# Shaping a nanobody against a RelE-family toxin

The starting design is a nanobody of 126 residues, modelled with its long CDR3 loop lying across the helices and first strand of a RelE-family toxin from Bacteroidales. Every structure and binding effect here is computed, and none was measured.

Target sequence: MNYSITTSSYFDVAAKKLAKKYPSFKDDLVNFGKSLLENPKQGTELAPGIRKIRMAIKSKGKGKSGGARVITYNFITHEMDGEIVLLLIYDKEDASTAKVNVLKEIIKEEGYPIQ

Starting nanobody: EVQLQASGGGLVQAGGSLRLSCAASGRTEYSYAMAWFRQAPGKEREFVTAISYSGRSTSYTDSVKGRFTISRDNAKNTVYLEMNSLKPEDTAVYYCATMLMPFSNPSAMGLTILYWGQGTQVTVSS

Here is the predicted structure of the unmutated complex.
């Protein structure tokens, strides 16, 4: 199974804000993406294909538990190919996990395949 | 660890067409998105277009929409840029790059660039 990563419009807006706030964010996001491709099913599953994953922010200095949270959605594009969408990202201190029904509405709104 | 070889540049008259290729070699353990950037003389390198690994997602800067088409052949680890209706303002060195993930917003596209290729010169004469 060959996974690739894409992002939602919600993720993009939040990621730009975090990149301005934390000098390490670009490197942190790259490292997170590599980890995600090596282990696509990490973190806590909130619903089928929807996961919450911890991401360290090095310049924040609090490890993975004190960094950011990334909400992902995994789906199959072809028999041997999958896609991981980064739906949301938030600083742990700023927000709590969105409810599953809200996440499902984002998936529908953005037009990703429902699995 | 990944090496990118861009080719296909050259001199063409305005209104003409070119096809650029970017071949990836080396260890490709990850499914990378690919992008094209360009740098005109005296200007900063700017985003042109990107394509996700699956080819499902493409993004274009406004000035090339409808004229340029990005595609990829994953069996050959190669990305192509078809450039039609070329204008003198398209004159630049064109660089391909790998990125871990493409963003839908071009201004964020540089956040995950992993490797840059050598450039290929495109010159469009009036």
């Amino acid at each position: 199974m060959n996974y690739s990563i894409t992002t939602s419009s919600y993720f993009d807006v939040a990621a730009k804000k975090l990149a301005k706030k934390y000098p390490s964010f670009k490197d942190d996001l790259v490292n997170f993406g590599k980890s995600l491709l090596e282990n696509p099913k990490q973190g806590t599953e909130l619903a089928p294909g929807i996961r919450k994953i911890r991401m360290a922010i090095k310049s924040k200095g609090k490890g993975k538990s004190g960094g950011a949270r990334v909400i992902t959605y995994n789906f199959i594009t072809h028999e041997m190919d999958g896609e991981i969408v980064l739906l949301l990202i938030y600083d742990k201190e700023d927000a709590s996990t969105a409810k599953v029904n809200v996440l499902k509405e984002i998936i529908k709104e953005e037009g990703y395949p429902i699995q | 660890e990944v090496q990118l070889q861009a080719s296909g540049g050259g001199l063409v008259q305005a209104g003409g067409s070119l096809r650029l290729s970017c071949a990836a070699s080396g260890r490709t353990e990850y499914s990378y998105a690919m992008a094209w950037f360009r740098q005109a003389p005296g200007k900063e390198r700017e985003f042109v277009t990107a394509i996700s690994y699956s080819g499902r997602s493409t993004s274009y800067t406004d000035s090339v929409k409808g004229r340029f088409t990005i595609s990829r052949d994953n069996a050959k680890n190669t990305v192509y840029l078809e450039m039609n209706s070329l204008k003198p303002e398209d004159t630049a060195v064109y660089y391909c790059a790998t990125m871990l993930m493409p963003f839908s917003n071009p201004s964020a596209m540089g956040l995950t660039i992993l490797y840059w290729g050598q450039g290929t010169q495109v010159t469009v004469s009036s």

Numbering runs sequentially along each chain rather than following an antibody scheme. In CDR3, Leu100, Met101 and Phe103 cover a largely hydrophobic stretch of the target, while Ser104, Asn105 and Ser107 hydrogen-bond to the target's Asp12 and Lys16. CDR1 and CDR2 add contacts alongside. Each step edits the incumbent, the best design so far.

## 1. What happens on changing methionine 101 to leucine?

The variant is predicted to bind more weakly. Met101 nestles among the target's Ile5, Thr7, Leu29 and Leu86, and with leucine the nanobody cannot be placed reliably. Both residues are hydrophobic, so the difference may lie in shape.

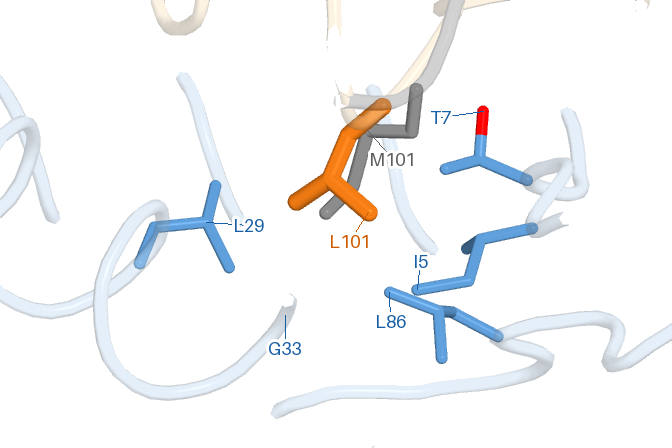
Methionine 101 to leucine near the target's Ile5, Leu29 and Leu86, with the old side chain gray, the new one orange and target residues blue. In every panel, a dashed line is a polar contact in that particular model; the text goes by what most predictions agree on, which may be fewer bonds.

## 2. How does phenylalanine 103 to valine fare?

It comes out behind in the prediction. The ring of Phe103 rests against the target's Thr7, Phe11 and Asp12, whereas the variant's placement is uncertain. Valine is probably too small to cover the same surface.

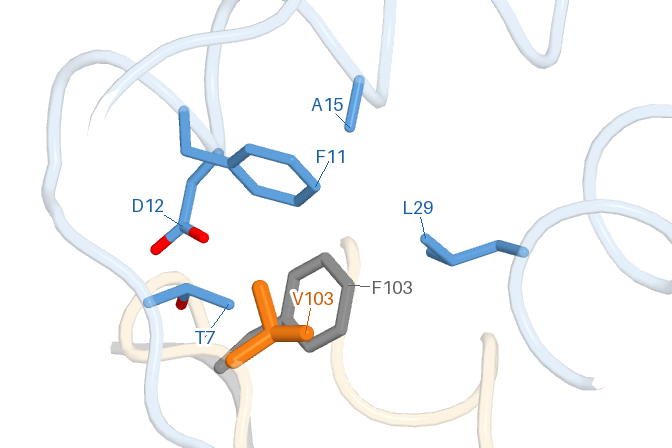
Phenylalanine 103 to valine beside the target's Thr7, Phe11 and Asp12.

## 3. What about leucine 111 to lysine?

The calculation disfavors it. Leu111 leans on the target's Lys26, and no dependable binding arrangement emerges with lysine. Trading a hydrophobic contact for neighboring positive charges is a plausible cost.

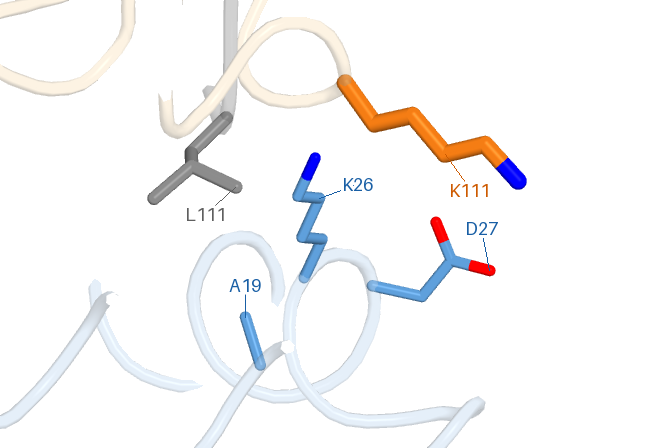
Leucine 111 to lysine near the target's Ala19, Lys26 and Asp27.

## 4. What does serine 31 to leucine do?

Predicted binding weakens. Ser31, in CDR1, hydrogen-bonds to the backbone of the target's Tyr3 and touches Ser4. The variant has no trustworthy placement, perhaps because leucine brings no polar group to this strand.

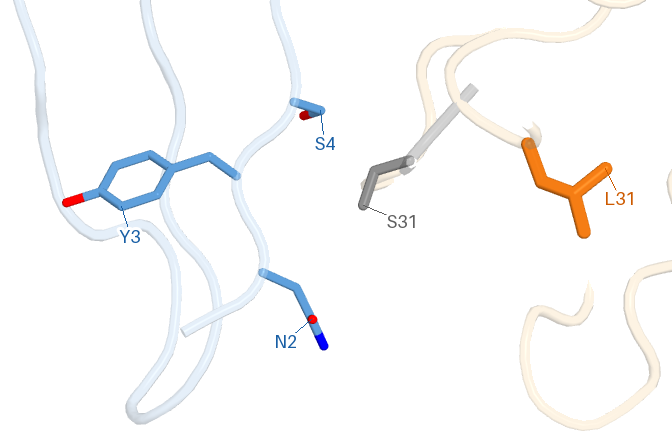
Serine 31 to leucine, overlaid on the earlier design's pose, beside the target's Asn2, Tyr3 and Ser4.

## 5. Where does arginine 56 to serine lead?

This variant falls behind in the prediction. From CDR2, Arg56 lies against the target's Phe75 and forms a salt bridge with Glu83. Serine has neither that reach nor that charge, which may be why the modelled complex becomes uncertain.

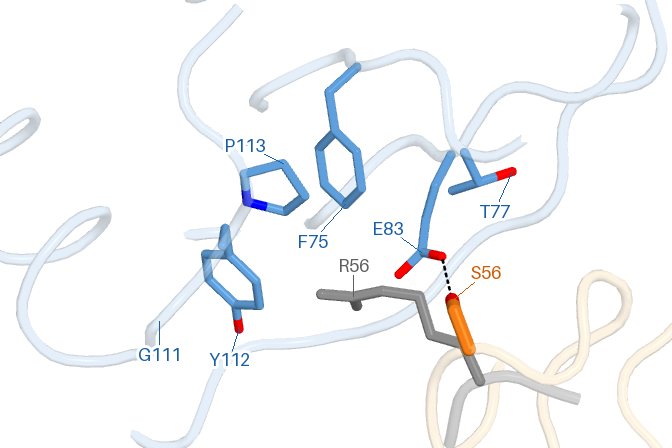
Arginine 56 to serine near the target's Phe75, Thr77 and Glu83.

## 6. What follows from tyrosine 30 to phenylalanine with glycine 110 to arginine?

The pair is disfavored by the calculation, which finds no convincing placement. The nanobody's Tyr30 contacts the target's Lys34 and Leu37 and hydrogen-bonds to Glu38, a bond phenylalanine's ring cannot make. Gly110 only grazes the target's Lys26, where arginine would add a like charge. Either edit could be responsible.

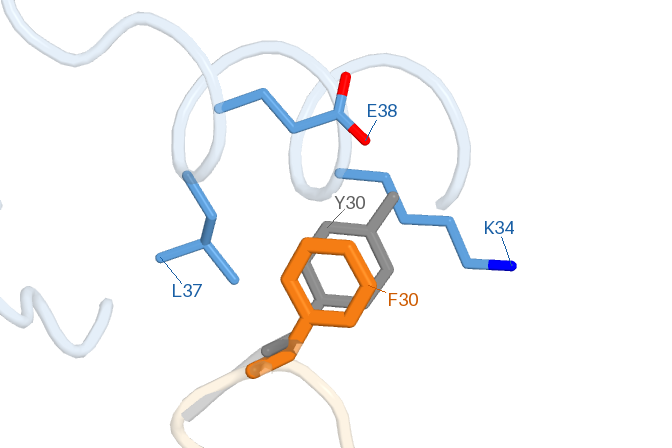
Tyrosine 30 to phenylalanine beside the target's Lys34, Leu37 and Glu38.

## 7. What if we combine serine 31 to glycine, leucine 100 to isoleucine and glycine 110 to isoleucine?

The combination is predicted to bind more weakly, and its position on the target is unresolved. Glycine removes Ser31's hydroxyl. Isoleucine reshapes the side chain lying along the target's Val30, Gly33, Lys34 and Leu37, and at position 110 it adds bulk near Lys26. These effects cannot be separated, and the starting design remains the incumbent.

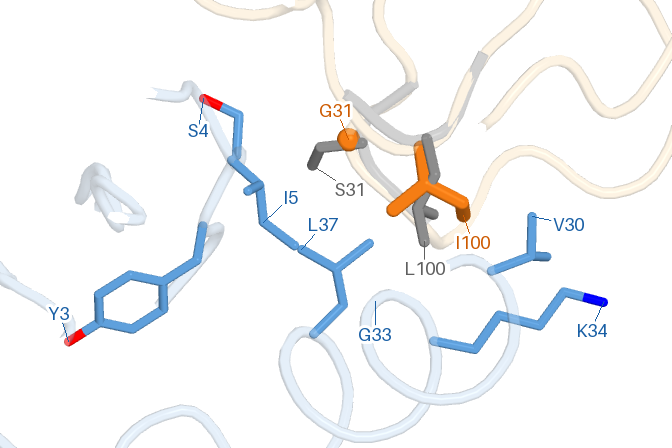
Leucine 100 to isoleucine and serine 31 to glycine, with the target's Tyr3, Ser4, Val30 and Leu37.

## 8. How do serine 104 to arginine and leucine 114 to valine work together?

They come out far ahead in the prediction, and both join the incumbent. Ser104 bonded only to the target's Asp12. Arg104 keeps the backbone bond there, stretches past Ser8 and Ser9, hydrogen-bonds to Tyr112 and the Thr7 backbone, and forms a salt bridge with Glu110.

Val114 gives up leucine's contact with the target's Val30, while Ser31 gains a bond to the target's Asn2. Arginine's new contacts are suggestive, but this step cannot assign the gain to either edit.

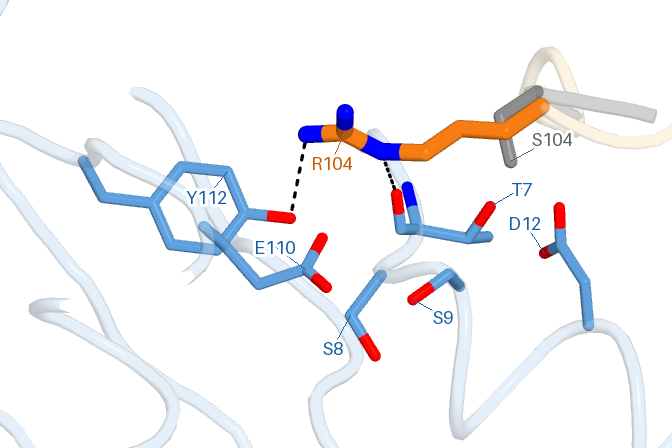
Serine 104 to arginine among the target's Thr7, Asp12, Glu110 and Tyr112.

## 9. What comes of tyrosine 53 to tryptophan, asparagine 105 to aspartate and alanine 108 to valine?

The calculation strongly favors this set, and all three edits carry forward. Ala108 has no consistent contact in the incumbent, whereas the larger Val108 meets the target's Asp12 and Lys16, possibly filling a gap beside that helix.

Asp105 keeps asparagine's contacts with the target's Asp12 despite the like charge. Trp53 touches the target's Ser4 more lightly than tyrosine did, and Ser31 loses its Asn2 bond. Valine makes the clearest addition, though the credit belongs to the group.

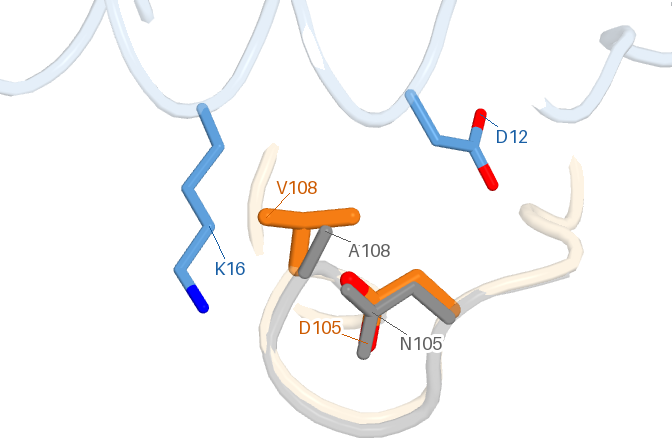
Asparagine 105 to aspartate and alanine 108 to valine beside the target's Asp12 and Lys16.

## 10. What is the effect of leucine 111 to valine?

Predicted binding is much weaker, so leucine stays. In the incumbent, Leu111 reaches the target's Leu29, while the shorter valine meets Lys26 instead. The nanobody's Tyr30, Leu100 and Arg104 also shed contacts, despite gains in CDR2. Together with the lysine result, this suggests the site needs both hydrophobic character and reach.

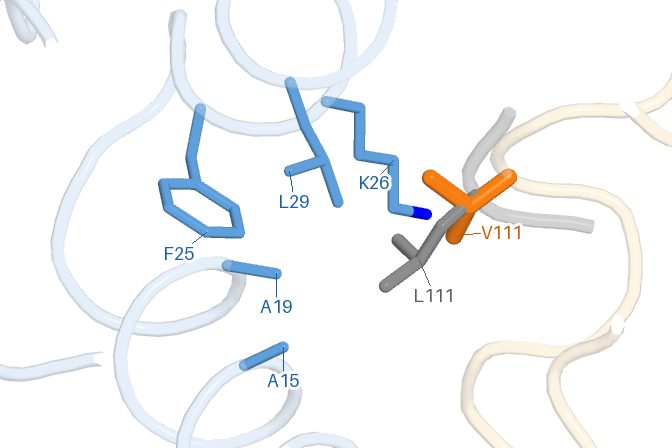
Leucine 111 to valine near the target's Ala19, Phe25, Lys26 and Leu29.

## 11. What about serine 107 to aspartate, glycine 110 to serine and threonine 112 to serine?

The trio comes out behind in the prediction. Asp107 turns a hydrogen bond with the target's Lys16 into a salt bridge, and Ser110 adds a backbone bond to Lys26. However, Ser112 only brushes the target's Val30, where threonine sat against both Leu29 and Val30. That lost packing may outweigh the polar gains, since exposed polar contacts compete with water.

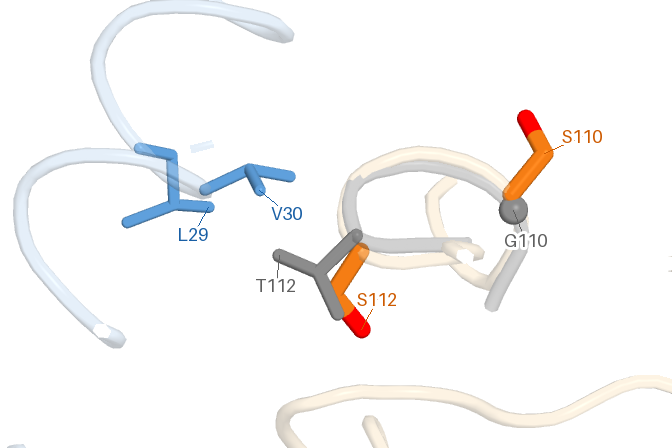
Threonine 112 to serine and glycine 110 to serine, with the target's Leu29 and Val30.

## 12. How does the design respond to methionine 101 to glutamine, phenylalanine 103 to histidine and valine 108 to tyrosine?

The calculation heavily disfavors it and cannot settle on a placement. Met101 and Phe103 together cover the target's Ile5, Phe11, Leu29 and Leu86, a hydrophobic patch likely to suit polar replacements poorly. Tyrosine may also crowd the target's Asp12 and Lys16, so no single edit takes the blame.

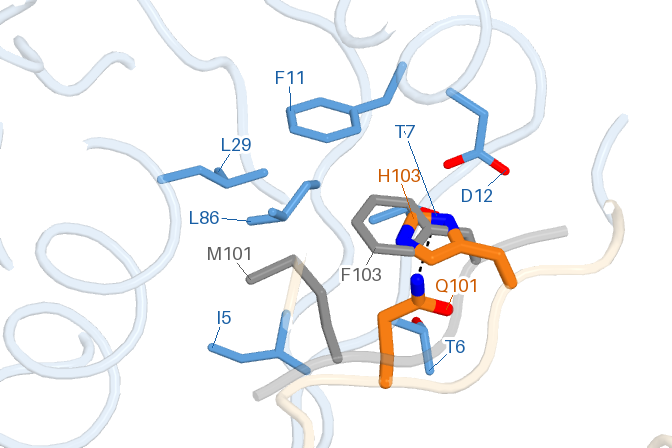
Methionine 101 to glutamine and phenylalanine 103 to histidine near the target's Ile5, Phe11, Leu29 and Leu86.

## 13. What happens with proline 102 to tyrosine?

The variant is predicted to bind much more tightly and becomes the incumbent. Pro102 simply rested against the target's Thr6. Tyr102 makes backbone-to-backbone hydrogen bonds with Ile5 and Thr7, and Arg104 adds a backbone bond to Thr7, although Met101 loses touch with that residue.

Proline has no backbone NH to donate and restricts the chain's shape. Replacing it probably lets CDR3 pair with the target's strand, so the benefit may owe little to the tyrosine ring.

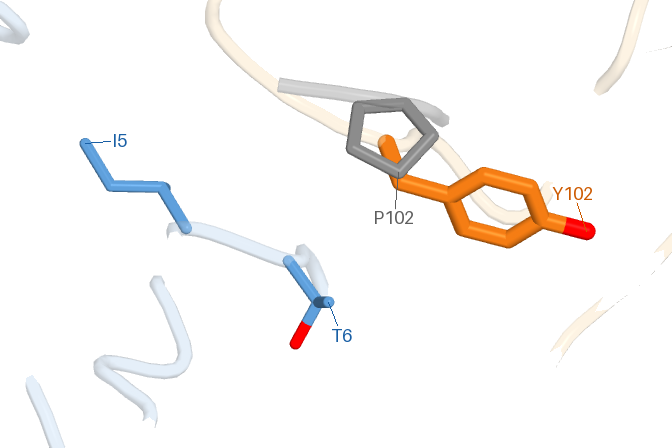
Proline 102 to tyrosine alongside the target's Ile5 and Thr6.

## 14. What do methionine 101 to isoleucine and arginine 104 to serine change?

Predicted binding is about the same, and the incumbent stands. Ile101 retains the target's Ile5 and Leu29 but misses Leu86. Ser104 loses the links to the target's Glu110 and Tyr112 while keeping the backbone bonds to Thr7 and Asp12. Unless the edits offset each other, arginine's long reach is dispensable in this setting.

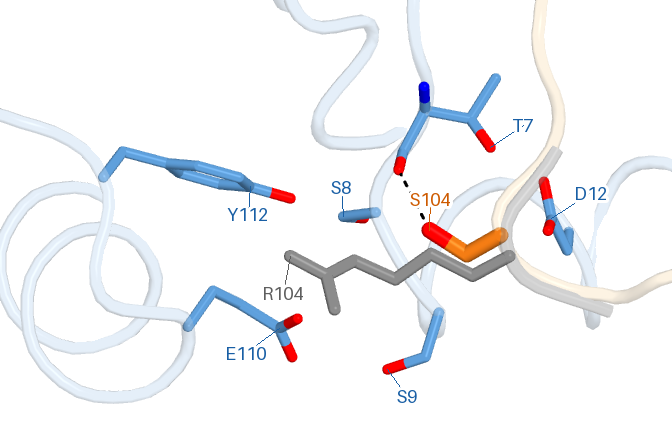
Arginine 104 to serine near the target's Thr7, Asp12, Glu110 and Tyr112.

## 15. Where does leucine 100 to tyrosine leave the design?

It trails the incumbent in the prediction. Tyr100 keeps leucine's contacts with the target's Gly33, Lys34 and Leu37 and adds hydrogen bonds to the backbones of Ile5 and Val30. But the nanobody shifts, and its Tyr30 loses hold of the target's Lys34 and Glu38. The larger ring seems to gain its bonds at a neighbor's expense.

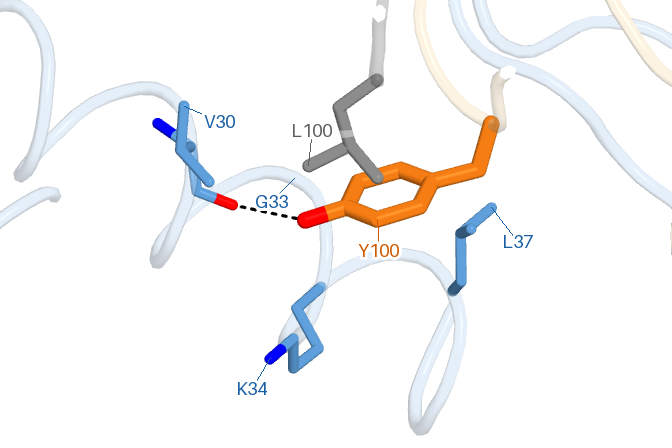
Leucine 100 to tyrosine against the target's Val30, Gly33, Lys34 and Leu37.

## 16. What results from arginine 104 to lysine with glycine 110 to serine?

The pair draws level with the incumbent in the prediction and is not kept. Lys104 preserves the salt bridge to the target's Glu110 and the backbone bonds to Thr7 and Asp12, but drops the Tyr112 bond. Ser110, like glycine, just skims the target's Lys26. Again, position 104's backbone appears to matter more than its side chain.

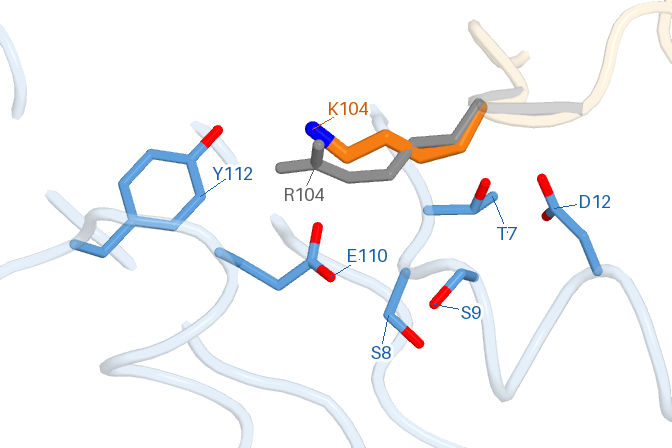
Arginine 104 to lysine near the target's Thr7, Asp12, Glu110 and Tyr112.

## 17. How does serine 31 to arginine compare?

The calculation finds little difference, so serine stays. Like serine, Arg31 bonds to the target's Asn2, now at its backbone, and touches Ser4. It adds a salt bridge with Asp81, while Arg104 loses some contact with the target's Glu110. Since arginine fits, leucine's earlier setback may reflect polarity more than size, though the surrounding design has changed.

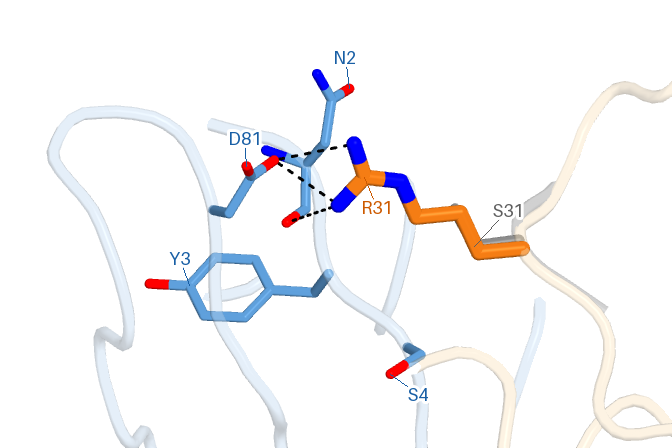
Serine 31 to arginine beside the target's Asn2, Ser4 and Asp81.

## 18. What does threonine 112 to valine do?

The variant is predicted to bind more weakly. Val112 keeps the target's Leu29 but loses Val30, even as Tyr102 and Gly110 gain contacts. The serine variant also loosened the Val30 contact, hinting that it matters. Why a side chain so similar in shape loses it is unclear.

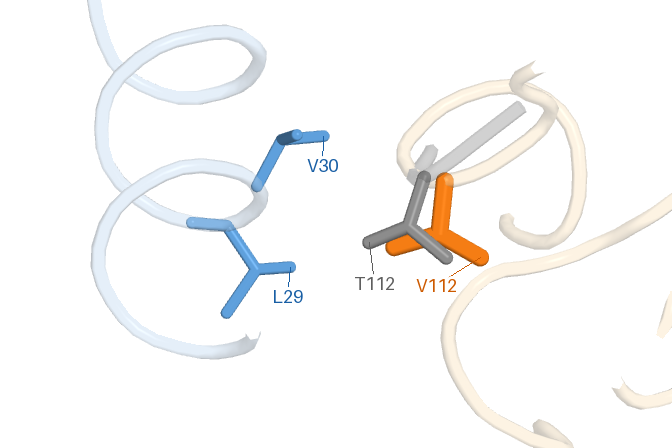
Threonine 112 to valine beside the target's Leu29 and Val30.

## The resulting design

The best design overall is the incumbent from step 13, which comes out far ahead of the start in the prediction, with a confidently modelled interface. It carries tyrosine 53 to tryptophan, proline 102 to tyrosine, serine 104 to arginine, asparagine 105 to aspartate, alanine 108 to valine and leucine 114 to valine.

Final nanobody: EVQLQASGGGLVQAGGSLRLSCAASGRTEYSYAMAWFRQAPGKEREFVTAISWSGRSTSYTDSVKGRFTISRDNAKNTVYLEMNSLKPEDTAVYYCATMLMYFRDPSVMGLTIVYWGQGTQVTVSS

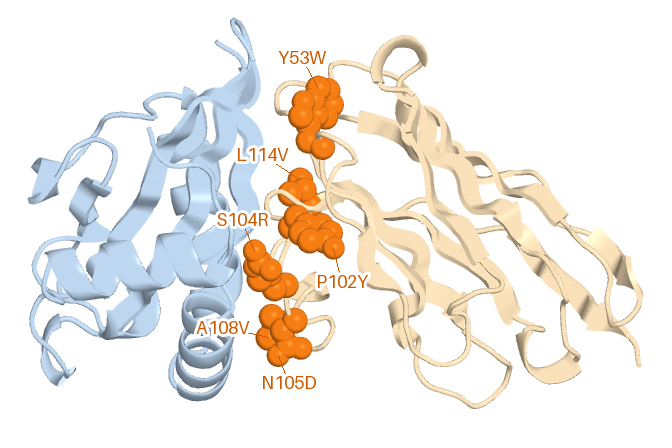
The whole final complex, with the target pale blue, the nanobody pale orange and side chains that differ from the start as orange spheres.

## What this target wants from a binder

The predictions favor a CDR3 whose backbone pairs with the target's Ile5 and Thr7 and also bonds to Asp12. Position 102 is best freed of proline, while position 104 accepts arginine, lysine or serine in the combinations tried.

Around that backbone, they favor closely fitted hydrophobic side chains: leucine at 100 along the target's helix, methionine or possibly isoleucine at 101 over Ile5 and Leu29, phenylalanine at 103 against Phe11, and leucine at 111 reaching Leu29. Threonine is preferred at 112, and valine at 108 belongs to a favored group of edits. At the rim, the favored designs keep Tyr30 bonded to the target's Glu38, Arg56 paired with Glu83 and a polar residue at 31.

The calculations argue against shrinking positions 103 or 111, putting polar groups on the hydrophobic patch, or enlarging position 100 to tyrosine. Extra salt bridges and hydrogen bonds are no guarantee of a predicted gain, especially where existing contacts are lost in exchange.